The target is an aminotransferase class I/II-fold pyridoxal phosphate-dependent enzyme from Bradyrhizobium.

Target sequence: MLTGDQSFVGETVATYRARRDRTLARINAIPGLSCRPPDGAFYLYVNCAGLIGRMTLAGTRLESDSDVVMHLLEAAGVAVVQGTAYGLSPFFRASIATSQSALDEGTDRIARAVAELR

Starting antibody Fv, with the heavy chain (HC) and light chain (LC) each numbered sequentially: VH: EVQLVESGGGVVQPGGSLRLSCAASGFDFDLYSMSWIRQAPGKGLEWVSGITYLRGLKYYRDSVKGRFTISRDNSRKTLYLQMNSLRAEDTAVYYCARAELGPDDLYTLDYWGQGTTVTVSS VL: DIVMTQTPLSLPVTPGEPASISCRSNQDLTARNDNAFLEWYLQKPGQSPRLLIYKASNRFSGVPDRFSGSGAGTDFTLRISRVEAEDVGVYYCMQNLFVPFTFGQGTKVDIK

The predicted pose of the binder on its target:
């Protein structure tokens, strides 16, 4: 019933590149995160090594990308995939196959969840 | 202009309940973490509870866990504290405070309300 | 819980003279970037508390420059370079490194 790719039927390559480049820049502005331009069209692979060893307000240390992913879910309501699940640590995978407004909201939430870390 | 106005205080018997409200204006409430702080008569300040800007993370001091519930209604720009099983030691002025957001400034209590008084007596 | 200890608890002052308040924690309050999670608040008589200093040494907006904070690790100081009559009240330090956030006992500053 769902046609998951219909949102892309009328869009240009330039539009997808603009979404990617904007979101990439916003992720790279978050202290502790970095991301190289992706080879594929639908995901960013975000390096979160800069968050490993930091602590939540409750005193829990983030020791893996799985811990980072859980923190983003709990603190920001943002669901991403831990790099451990696909053999690339310490990274997480974030989808960019959505609207620019959803991407901006998601990256703002990630920035805030990172700002909470000690 | 940032404003926080607490209400809902009153006199209750031990074991009773009260719900405190904190009405916020002058800033984008949805984007800020919030805290409740109390002050018993003639005593110092005591942090009671905090809530992140997302509804999933709530924090409490141990002496109120299980009895108090912090919550927020972002559409009404209002912070709440539901206080159950009240005890004499909960008697205090209750303040709400905004926690400033920024890369390194989270949970700085930059603006405080005027307070609302809770008295728990037999 | 992180315990915050202020000294003195009562501080009579003469207007125009300097004053200092000490705050000590039982844990290091420094985290990443060498920032300390230590704040100072003033509660003037009959008023709500107000923020003076955050991150140990940064003056909040609208706070006069006669107020300054210093310190690191477990030992912190609030200084008032020239006390004015309007500075009377109770001064609190607070740690916001980990929940539960905790305050010192307060230092009551009064005019002699």
């Amino acid at each position: 019933m769902l046609t998951g790719d219909q949102s892309f039927v009328g869009e240009t390559v330039a539009t997808y590149r603009a979404r990617r480049d904007r979101t990439l820049a916003r992720i790279n502005a978050i202290p502790g995160l970095s991301c190289r331009p992706p080879d594929g069209a639908f995901y960013l692979y975000v390096n979160c090594a800069g968050l490993i060893g930091r602590m939540t307000l409750a005193g829990t240390r983030l020791e893996s990308d799985s811990d980072v992913v859980m923190h983003l879910l709990e603190a920001a309501g943002v669901a991403v995939v831990q790099g451990t699940a696909y053999g690339l640590s310490p990274f997480f995978r974030a989808s960019i196959a959505t609207s620019q407004s959803a991407l901006d909201e998601g990256t703002d939430r990630i920035a805030r969840a990172v700002a909470e870390l000690r | 202009e940032v404003q926080l106005v607490e209400s809902g205080g009153g006199v209750v018997q031990p074991g009773g309940s009260l719900r405190l409200s904190c009405a916020a204006s002058g800033f984008d409430f949805d984007l800020y973490s919030m805290s409740w702080i109390r002050q018993a008569p003639g005593k110092g300040l005591e942090w009671v509870s905090g809530i992140t800007y997302l509804r999933g993370l709530k924090y409490y001091r141990d002496s109120v866990k299980g009895r108090f519930t912090i919550s927020r209604d972002n559409s009404r720009k209002t912070l709440y504290l539901q206080m159950n099983s009240l005890r004499a030691e909960d008697t205090a002025v209750y303040y709400c405070a905004r926690a400033e957001l920024g890369p390194d400034d989270l949970y700085t209590l930059d603006y405080w309300g005027q307070g609302t008084t809770v008295t728990v007596s037999s | 819980d992180i315990v915050m200890t202020q000294t003195p608890l009562s501080l009579p002052v003469t207007p125009g003279e300097p004053a200092s308040i000490s705050c000590r924690s039982n844990q290091d309050l420094t985290a990443r970037n060498d920032n300390a999670f230590l704040e100072w608040y003033l509660q003037k008589p009959g008023q709500s508390p107000r923020l003076l200093i955050y991150k140990a040494s940064n003056r909040f907006s609208g706070v006069p420059d006669r107020f300054s904070g210093s310190g690191a690790g477990t030992d912190f100081t609030l200084r008032i370079s020239r006390v004015e009559a309007e500075d009377v009240g109770v001064y609190y330090c607070m740690q916001n490194l980990f929940v539960p956030f905790t305050f010192g006992q307060g230092t009551k500053v009064d005019i002699k």

None of these binders has been made or assayed, so every structure and binding effect is a prediction.

## Candidate 1: HC 31 and 57

The mutations are HC Leu31 to Phe and HC Leu57 to His. In CDR-H1, the Leu31 backbone hydrogen-bonds to target Arg112; in CDR-H2, Leu57 rests against target Glu74 and Ala75.

The candidate scores below the starting design. Phe31 keeps the hydrogen bond and reaches target Glu105, but His57 only grazes Glu74. The lost packing may outweigh the gain, though the two effects cannot be separated.

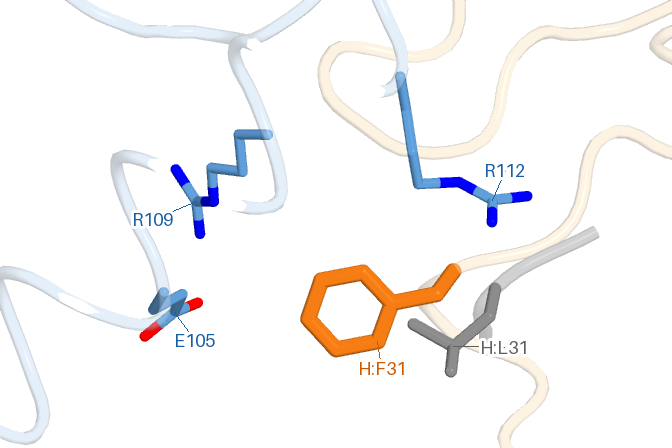
HC Leu31 to Phe near target Glu105, Arg109 and Arg112, with the old side chain gray, the new one orange and target residues blue. These views use one predicted model apiece and draw its polar contacts as dashes; the discussion ignores those that don't recur across predictions.

## Candidate 2: HC 101 and LC 98

HC Leu101 to Asn changes a CDR-H3 residue that brushes target Arg112. LC Phe98 to Ile changes a CDR-L3 ring lying against target Met55, Leu57, Gly59 and Arg118.

Predicted affinity is about the same, and the starting design stays. Asn101 makes no lasting contact, while Ile98 keeps all its partners except Arg118, suggesting that a smaller hydrophobe can serve. Elsewhere, HC Arg55 gains hydrogen bonds to the target backbone as other HC contacts fade.

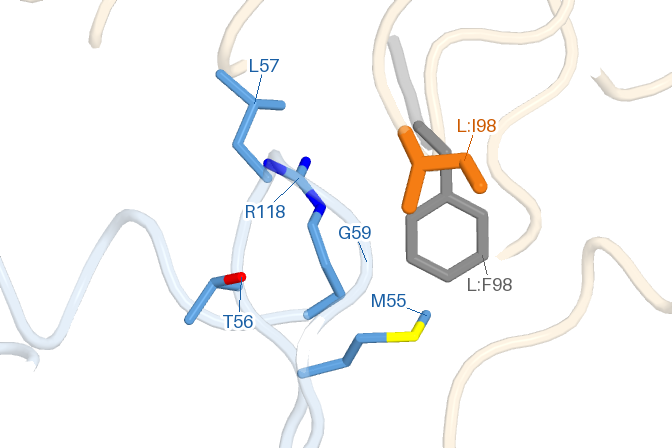
LC Phe98 to Ile beside target Met55, Leu57, Gly59 and Arg118.

## Candidate 3: LC 37 and 98

This candidate pairs LC Phe37 to Tyr with LC Phe98 to Gln. Both original rings, Phe37 from CDR-L1, touch target Arg118.

It scores far below the starting design, with no reliable binding pose. Both mutations add polarity, and an amide is probably a poor partner for greasy target Met55 and Leu57.

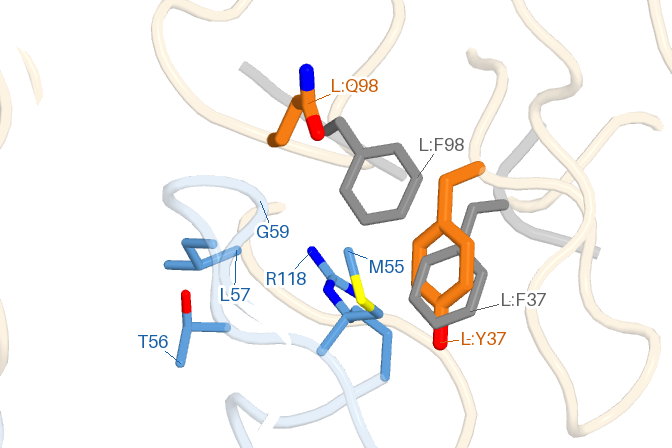
LC Phe98 to Gln and LC Phe37 to Tyr, with target Met55, Leu57 and Arg118.

## Candidate 4: CDR-H3, LC 37 and LC 98

The mutations are HC Gly102 to Trp, HC Leu106 to Lys, LC Phe37 to Asp and LC Phe98 to Tyr. Gly102 skims target Ala115, Leu106 packs against target Ala115 and Glu116, and the LC rings flank target Arg118.

Predicted affinity is much lower, and the binder's placement is uncertain. Lys and Asp might seem to complement Glu116 and Arg118, but burying charges costs them their water, and Trp may not fit where Gly does. Any of these could be responsible.

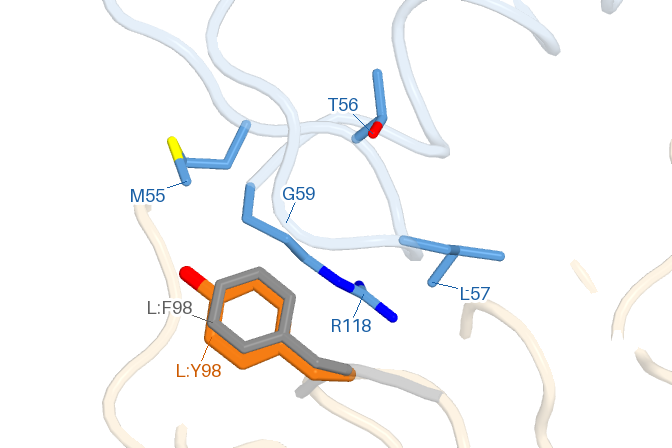
LC Phe98 to Tyr near target Met55, Leu57, Gly59 and Arg118.

## Candidate 5: CDR-H2 and LC 32

HC Tyr53 to Asp, HC Leu54 to Asn and HC Tyr59 to Met accompany LC Arg32 to Trp. Tyr53 touches target Arg112 and hydrogen-bonds to the target Arg109 backbone. Leu54 meets target Ala76 and Arg109, and Tyr59 meets target Leu57. Arg32 lies along target Arg54 and Arg118 and hydrogen-bonds to the target Leu117 backbone.

The result falls far below the starting design, and no convincing complex emerges. Disturbing so many contacts at once probably leaves too little anchorage.

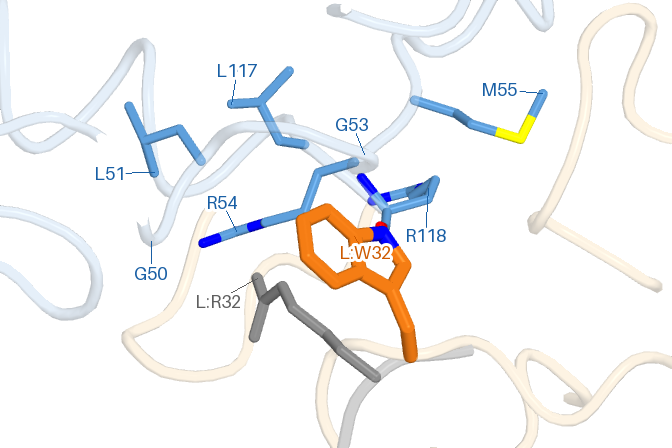
LC Arg32 to Trp, overlaid on the earlier design's pose, with target Arg54, Leu117 and Arg118.

## Candidate 6: HC 31 and 55

Here the mutations are HC Leu31 to Glu and HC Arg55 to Leu. Leu31 has its backbone bond to target Arg112, while Arg55, in CDR-H2, has no stable partner.

The candidate scores above the starting design and becomes the best design so far. Leu55 settles on target Ala75 and Ala76, whose small nonpolar side chains suit leucine. Glu31 makes no lasting contact, HC Leu57 loses its packing and LC Arg32 releases the target Leu117 backbone. Leu55 is thus the likelier source of the gain, although it is not tested alone.

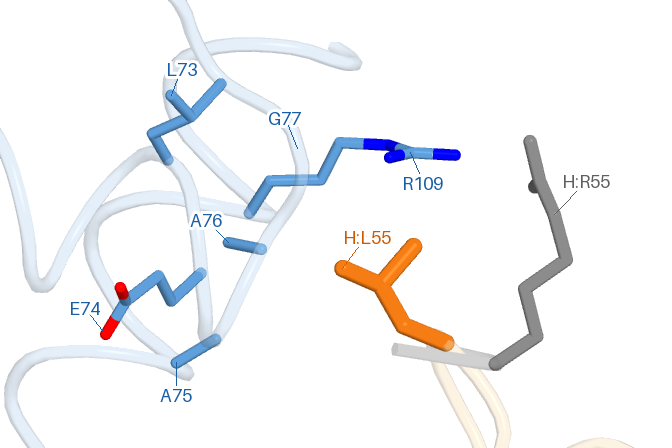
HC Arg55 to Leu beside target Glu74, Ala75 and Ala76.

## Candidate 7: HC 106, LC 32 and LC 98

HC Leu106 to Ile joins LC Arg32 to Tyr and LC Phe98 to Arg. Leu106 covers target Ala115 and Glu116. Arg32 now hydrogen-bonds to the target Gly53 backbone, close to the like charge of target Arg61. Phe98 touches target Met55, Gly59 and Arg118.

Predicted affinity is lower than for the best design so far. Tyr32 hydrogen-bonds to target Arg54 and Arg118, but Ile106 only brushes Arg118 and Arg98 keeps just Gly59. Lost packing and a positive charge near target arginines plausibly outweigh the new bonds.

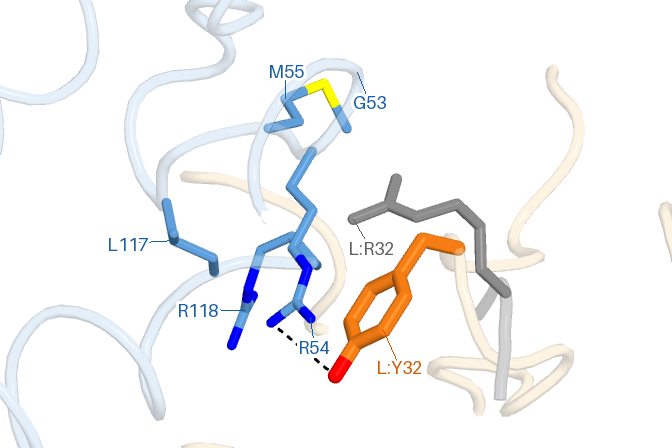
LC Arg32 to Tyr with target Gly53, Arg54 and Arg118.

## Candidate 8: HC 59 and LC 37

HC Tyr59 to Gln and LC Phe37 to Leu replace rings that rest on target Leu57 and Arg118, respectively.

This pair scores far below the best design so far and yields no dependable pose. Flat aromatic faces may matter at one site or both.

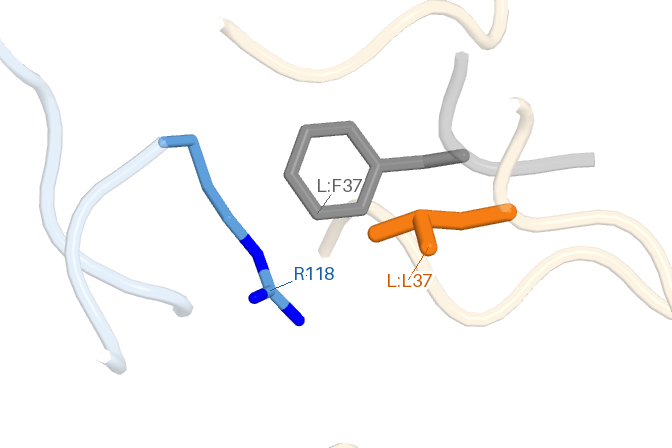
LC Phe37 to Leu next to target Arg118.

## Candidate 9: HC 53, 54 and 55

The mutations are HC Tyr53 to Gly, HC Leu54 to Val and HC Leu55 to Arg. Tyr53 touches target Arg112, Leu54 target Ala76 and Arg109, and Leu55 target Ala75 and Ala76.

The candidate scores below the best design so far. Gly53 loses contact, while Val54 keeps its partners and adds Arg112. Arg55 hydrogen-bonds to the backbone of target Leu73 and Glu74 and touches target Ala75 and Gly77, but leaves Ala76. Those bonds may not repay the lost nonpolar cover.

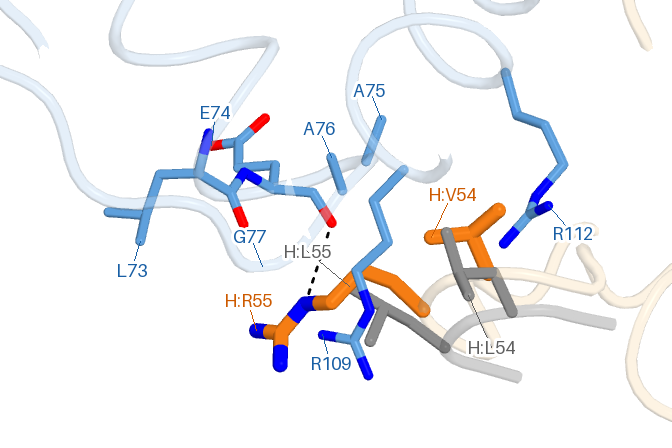
HC Leu55 to Arg and HC Leu54 to Val, with target Leu73 through Gly77, Arg109 and Arg112.

## Candidate 10: HC 106 and LC 96

HC Leu106 to Ile is combined with LC Asn96 to Tyr. Leu106 sits on target Ala115 and Glu116, and Asn96, in CDR-L3, grazes target Leu57 and Arg118.

Predicted affinity is lower. The Tyr96 backbone hydrogen-bonds to Arg118, but Ile106 has no lasting contact. As in candidate 7, isoleucine fails to reproduce leucine's packing, and leaving that helical surface uncovered may be the cost.

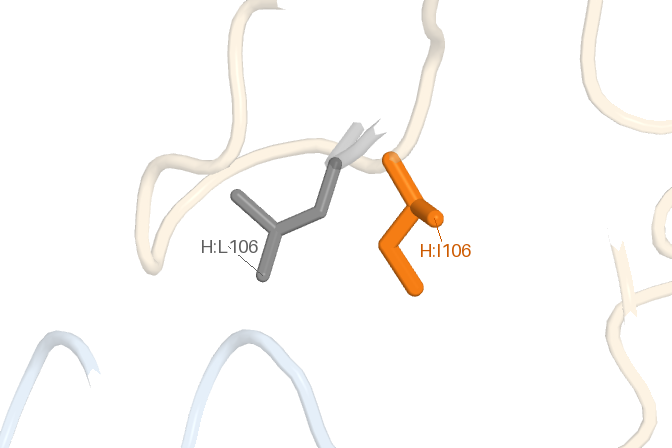
HC Leu106 to Ile, with the old binder overlaid on the new pose and no target residue close enough to draw.

## Candidate 11: HC 59 and LC 98

HC Tyr59 to Asp and LC Phe98 to Pro alter the ring on target Leu57 and the ring on target Met55, Gly59 and Arg118.

The score drops far below the best design so far, without a trustworthy pose. A carboxylate is probably ill suited to Leu57, and proline may distort CDR-L3.

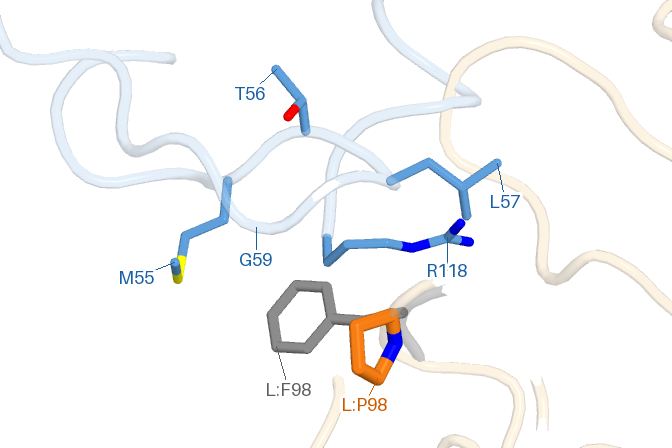
LC Phe98 to Pro, overlaid on the earlier design's pose, near target Met55, Gly59 and Arg118.

## Candidate 12: CDR-H2, LC 37 and LC 97

This candidate carries HC Tyr53 to Lys, HC Leu54 to Ile, LC Phe37 to Tyr and LC Leu97 to Pro. The original HC residues contact target Ala76, Arg109 and Arg112 between them, and both LC residues contact target Arg118.

Predicted affinity is much lower, and the pose is unresolved. Lys53 could repel the target arginines and Pro97 could strain its loop. Tyr37 is shared with candidate 3, but is never isolated.

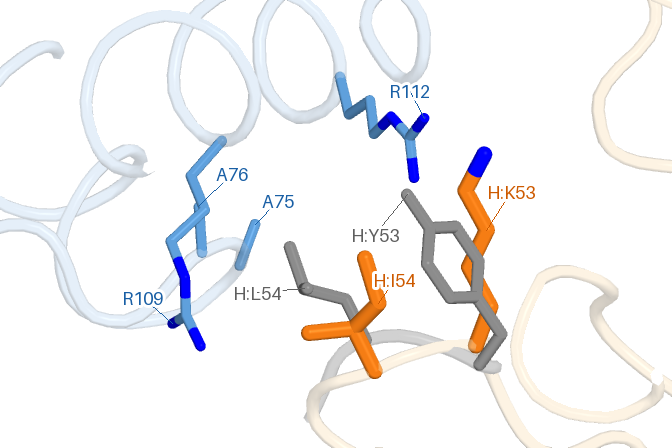
HC Leu54 to Ile and HC Tyr53 to Lys, overlaid on the earlier design's pose, with target Ala76, Arg109 and Arg112.

## Candidate 13: HC 54, LC 97 and LC 98

The mutations are HC Leu54 to Tyr, LC Leu97 to Val and LC Phe98 to Tyr. Leu54 lies on target Ala76 and Arg109, Leu97 on target Arg118, and Phe98 on target Met55, Gly59 and Arg118.

It scores far below the best design so far. Yet Tyr54 adds a hydrogen bond to Arg109, the Val97 backbone bonds to Arg118, and Tyr98 adds target Leu57. HC Leu55 does lose target Ala75 and Ala76, perhaps crowded by Tyr54, but the contacts do not explain so large a fall.

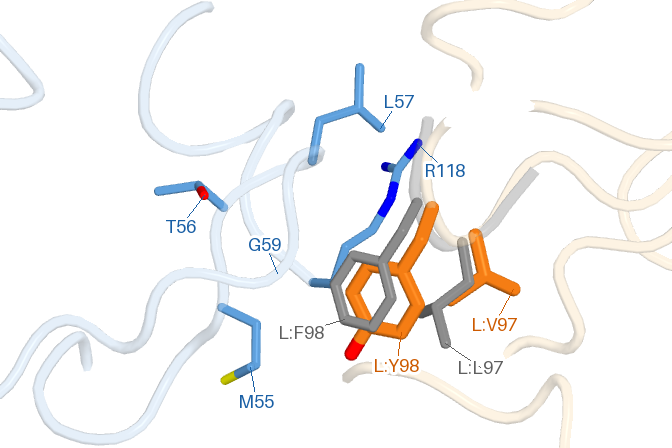
LC Phe98 to Tyr and LC Leu97 to Val beside target Met55, Leu57 and Arg118.

## Candidate 14: CDR-H2, LC 31 and LC 98

HC Tyr53 to Ala and HC Leu57 to Asn come with LC Ala31 to Gly and LC Phe98 to Ile. Tyr53 touches target Arg112, Leu57 skims target Glu74 and Ala75, Ala31 has no stable partner, and Phe98 meets target Met55, Gly59 and Arg118.

Predicted affinity is higher, making this the best design so far. Asn57 hydrogen-bonds to the Glu74 backbone, and Ile98 packs against target Met55, Leu57 and Gly59. Ala53 and Gly31 only brush Arg112 and Arg118, respectively. HC Glu31 now forms a salt bridge with Arg112, which HC Leu54 also reaches, and LC Arg32 bonds to the target Ala115 backbone. Removing the Tyr53 ring may open access to Arg112, though no mutation can be credited alone.

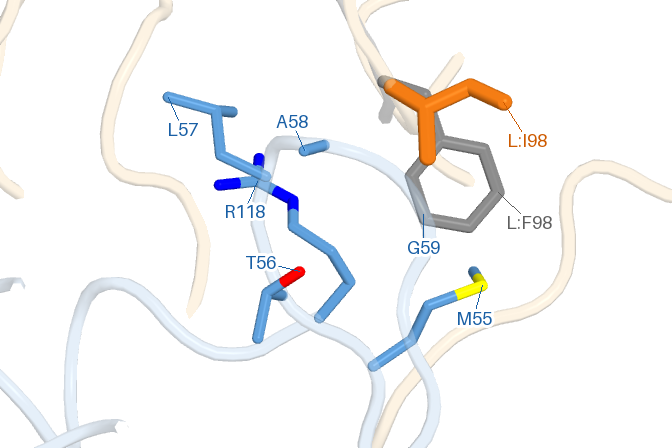
LC Phe98 to Ile with target Met55, Leu57, Gly59 and Arg118.

## Candidate 15: HC 101, 105 and 106

CDR-H3 receives HC Leu101 to Ile, HC Asp105 to His and HC Leu106 to Gly. Of the old residues, only Leu106 holds a steady contact, with target Glu116.

The candidate scores above its parent and takes over as the best design so far. Ile101 packs against target Ala115 and Glu116, the Gly106 backbone hydrogen-bonds to target Arg118, and His105 has no lasting contact. LC Leu97 loses its backbone bond to Arg118. Glycine may let the loop rearrange so that position 101 supplies the packing left unreplaced in candidates 7 and 10.

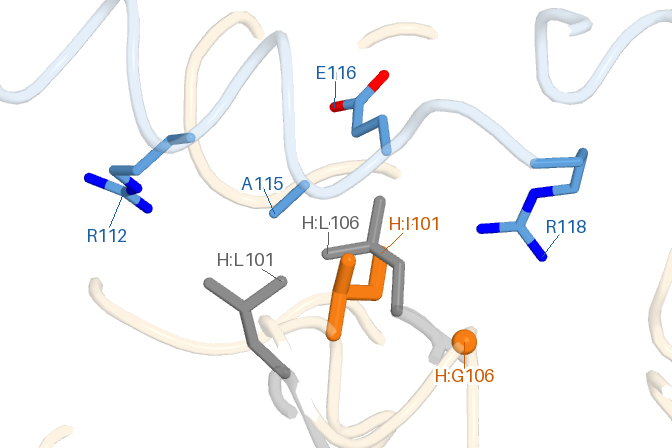
HC Leu106 to Gly and HC Leu101 to Ile near target Ala115, Glu116 and Arg118.

## Candidate 16: HC 54 and 55

HC Leu54 to Val and HC Leu55 to Arg are tried as a pair. Leu54 contacts target Ala76, Arg109 and Arg112, and Leu55 covers target Ala75 and Ala76.

Predicted affinity is lower. Val54 keeps the same partners, while Arg55 trades the alanines for target Gly77 and hydrogen bonds to the backbone of target Leu73 and Glu74. With candidates 6 and 9, this suggests that nonpolar packing is worth more at position 55, though Val54 may contribute.

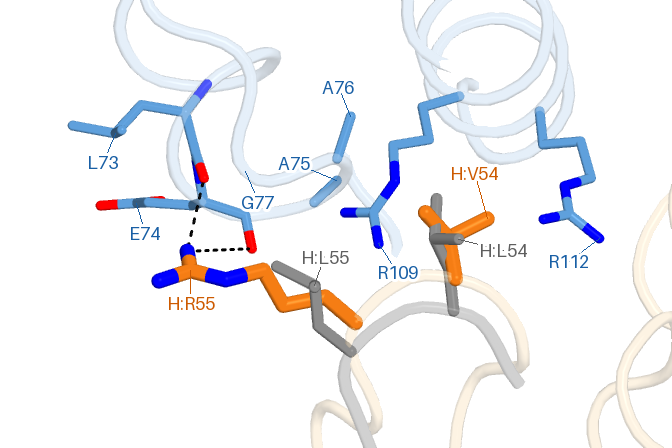
HC Leu55 to Arg and HC Leu54 to Val beside target Leu73 through Gly77, Arg109 and Arg112.

## Candidate 17: HC 59, LC 32 and LC 98

The mutations are HC Tyr59 to Leu, LC Arg32 to Leu and LC Ile98 to Glu. Tyr59 rests on target Leu57, and Ile98 now on target Gly59. Arg32 lies against target Arg54 and Arg118 despite their like charge, hydrogen-bonding to the backbone of target Ala115, Leu117 and Arg118.

This candidate scores far below the best design so far. Leu59 still touches target Leu57, but LC Phe101 no longer does. Leu32 packs against target Gly53 and Arg54 and keeps only the backbone bond to Arg118, while Glu98 grazes target Met55 and Leu57. Lost hydrogen bonds and a charge beside a greasy patch are plausible causes.

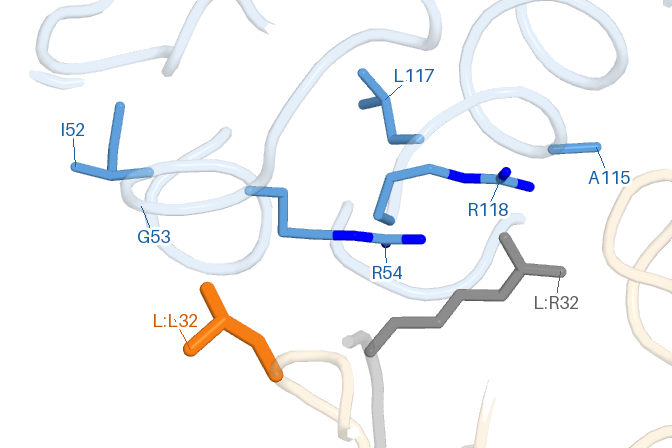
LC Arg32 to Leu with target Arg54, Ala115, Leu117 and Arg118.

## The final design

Candidate 15 is the overall best, with a confidently modelled interface and a predicted affinity far higher than the starting design's. It carries HC Glu31, Ala53, Leu55, Asn57, Ile101, His105 and Gly106, plus LC Gly31 and Ile98.

Final sequence: VH: EVQLVESGGGVVQPGGSLRLSCAASGFDFDEYSMSWIRQAPGKGLEWVSGITALLGNKYYRDSVKGRFTISRDNSRKTLYLQMNSLRAEDTAVYYCARAEIGPDHGYTLDYWGQGTTVTVSS VL: DIVMTQTPLSLPVTPGEPASISCRSNQDLTGRNDNAFLEWYLQKPGQSPRLLIYKASNRFSGVPDRFSGSGAGTDFTLRISRVEAEDVGVYYCMQNLIVPFTFGQGTKVDIK

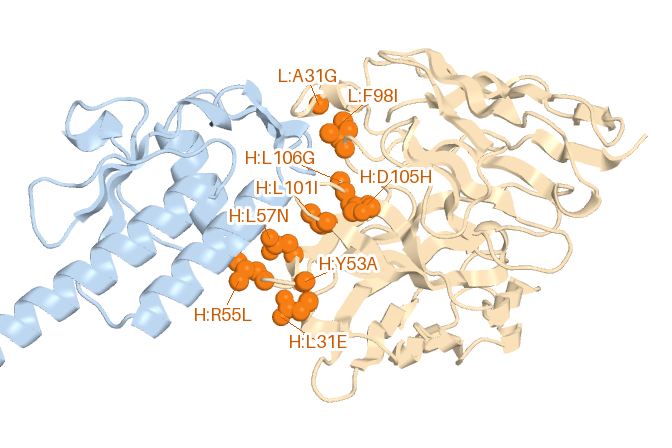
The whole final complex, with the target pale blue, the binder pale orange and side chains that differ from the start as orange spheres.

## What this target wants

Around target Met55, Leu57 and Gly59, the predictions favor hydrophobic side chains: HC Tyr59 and Tyr107, LC Leu97 and Phe101, and Ile or Phe at LC 98. LC Val99 adds a backbone hydrogen bond to target Leu57. Target Arg118 is held by packing from LC Phe37, Leu97 and Arg32, and by backbone bonds from HC Gly106, LC Asn96 and LC Arg32. Long, hydrogen-bonding Arg32 appears worth keeping despite the neighboring positive charges.

On the target's helices, the predictions favor leucines at HC 54 and 55 over Ala75 and Ala76, and an aliphatic CDR-H3 residue, here Ile101, against Ala115 and Glu116. They also favor a small residue at HC 53, Glu at HC 31 to pair with target Arg112, and Asn at HC 57 for the target Glu74 backbone.

They disfavor polar or charged residues at LC 98, proline at LC 97 or 98, Arg at HC 55, and any tested replacement of HC Tyr59 or LC Phe37. Because mutations always come in groups here, these preferences are inferences from combined effects.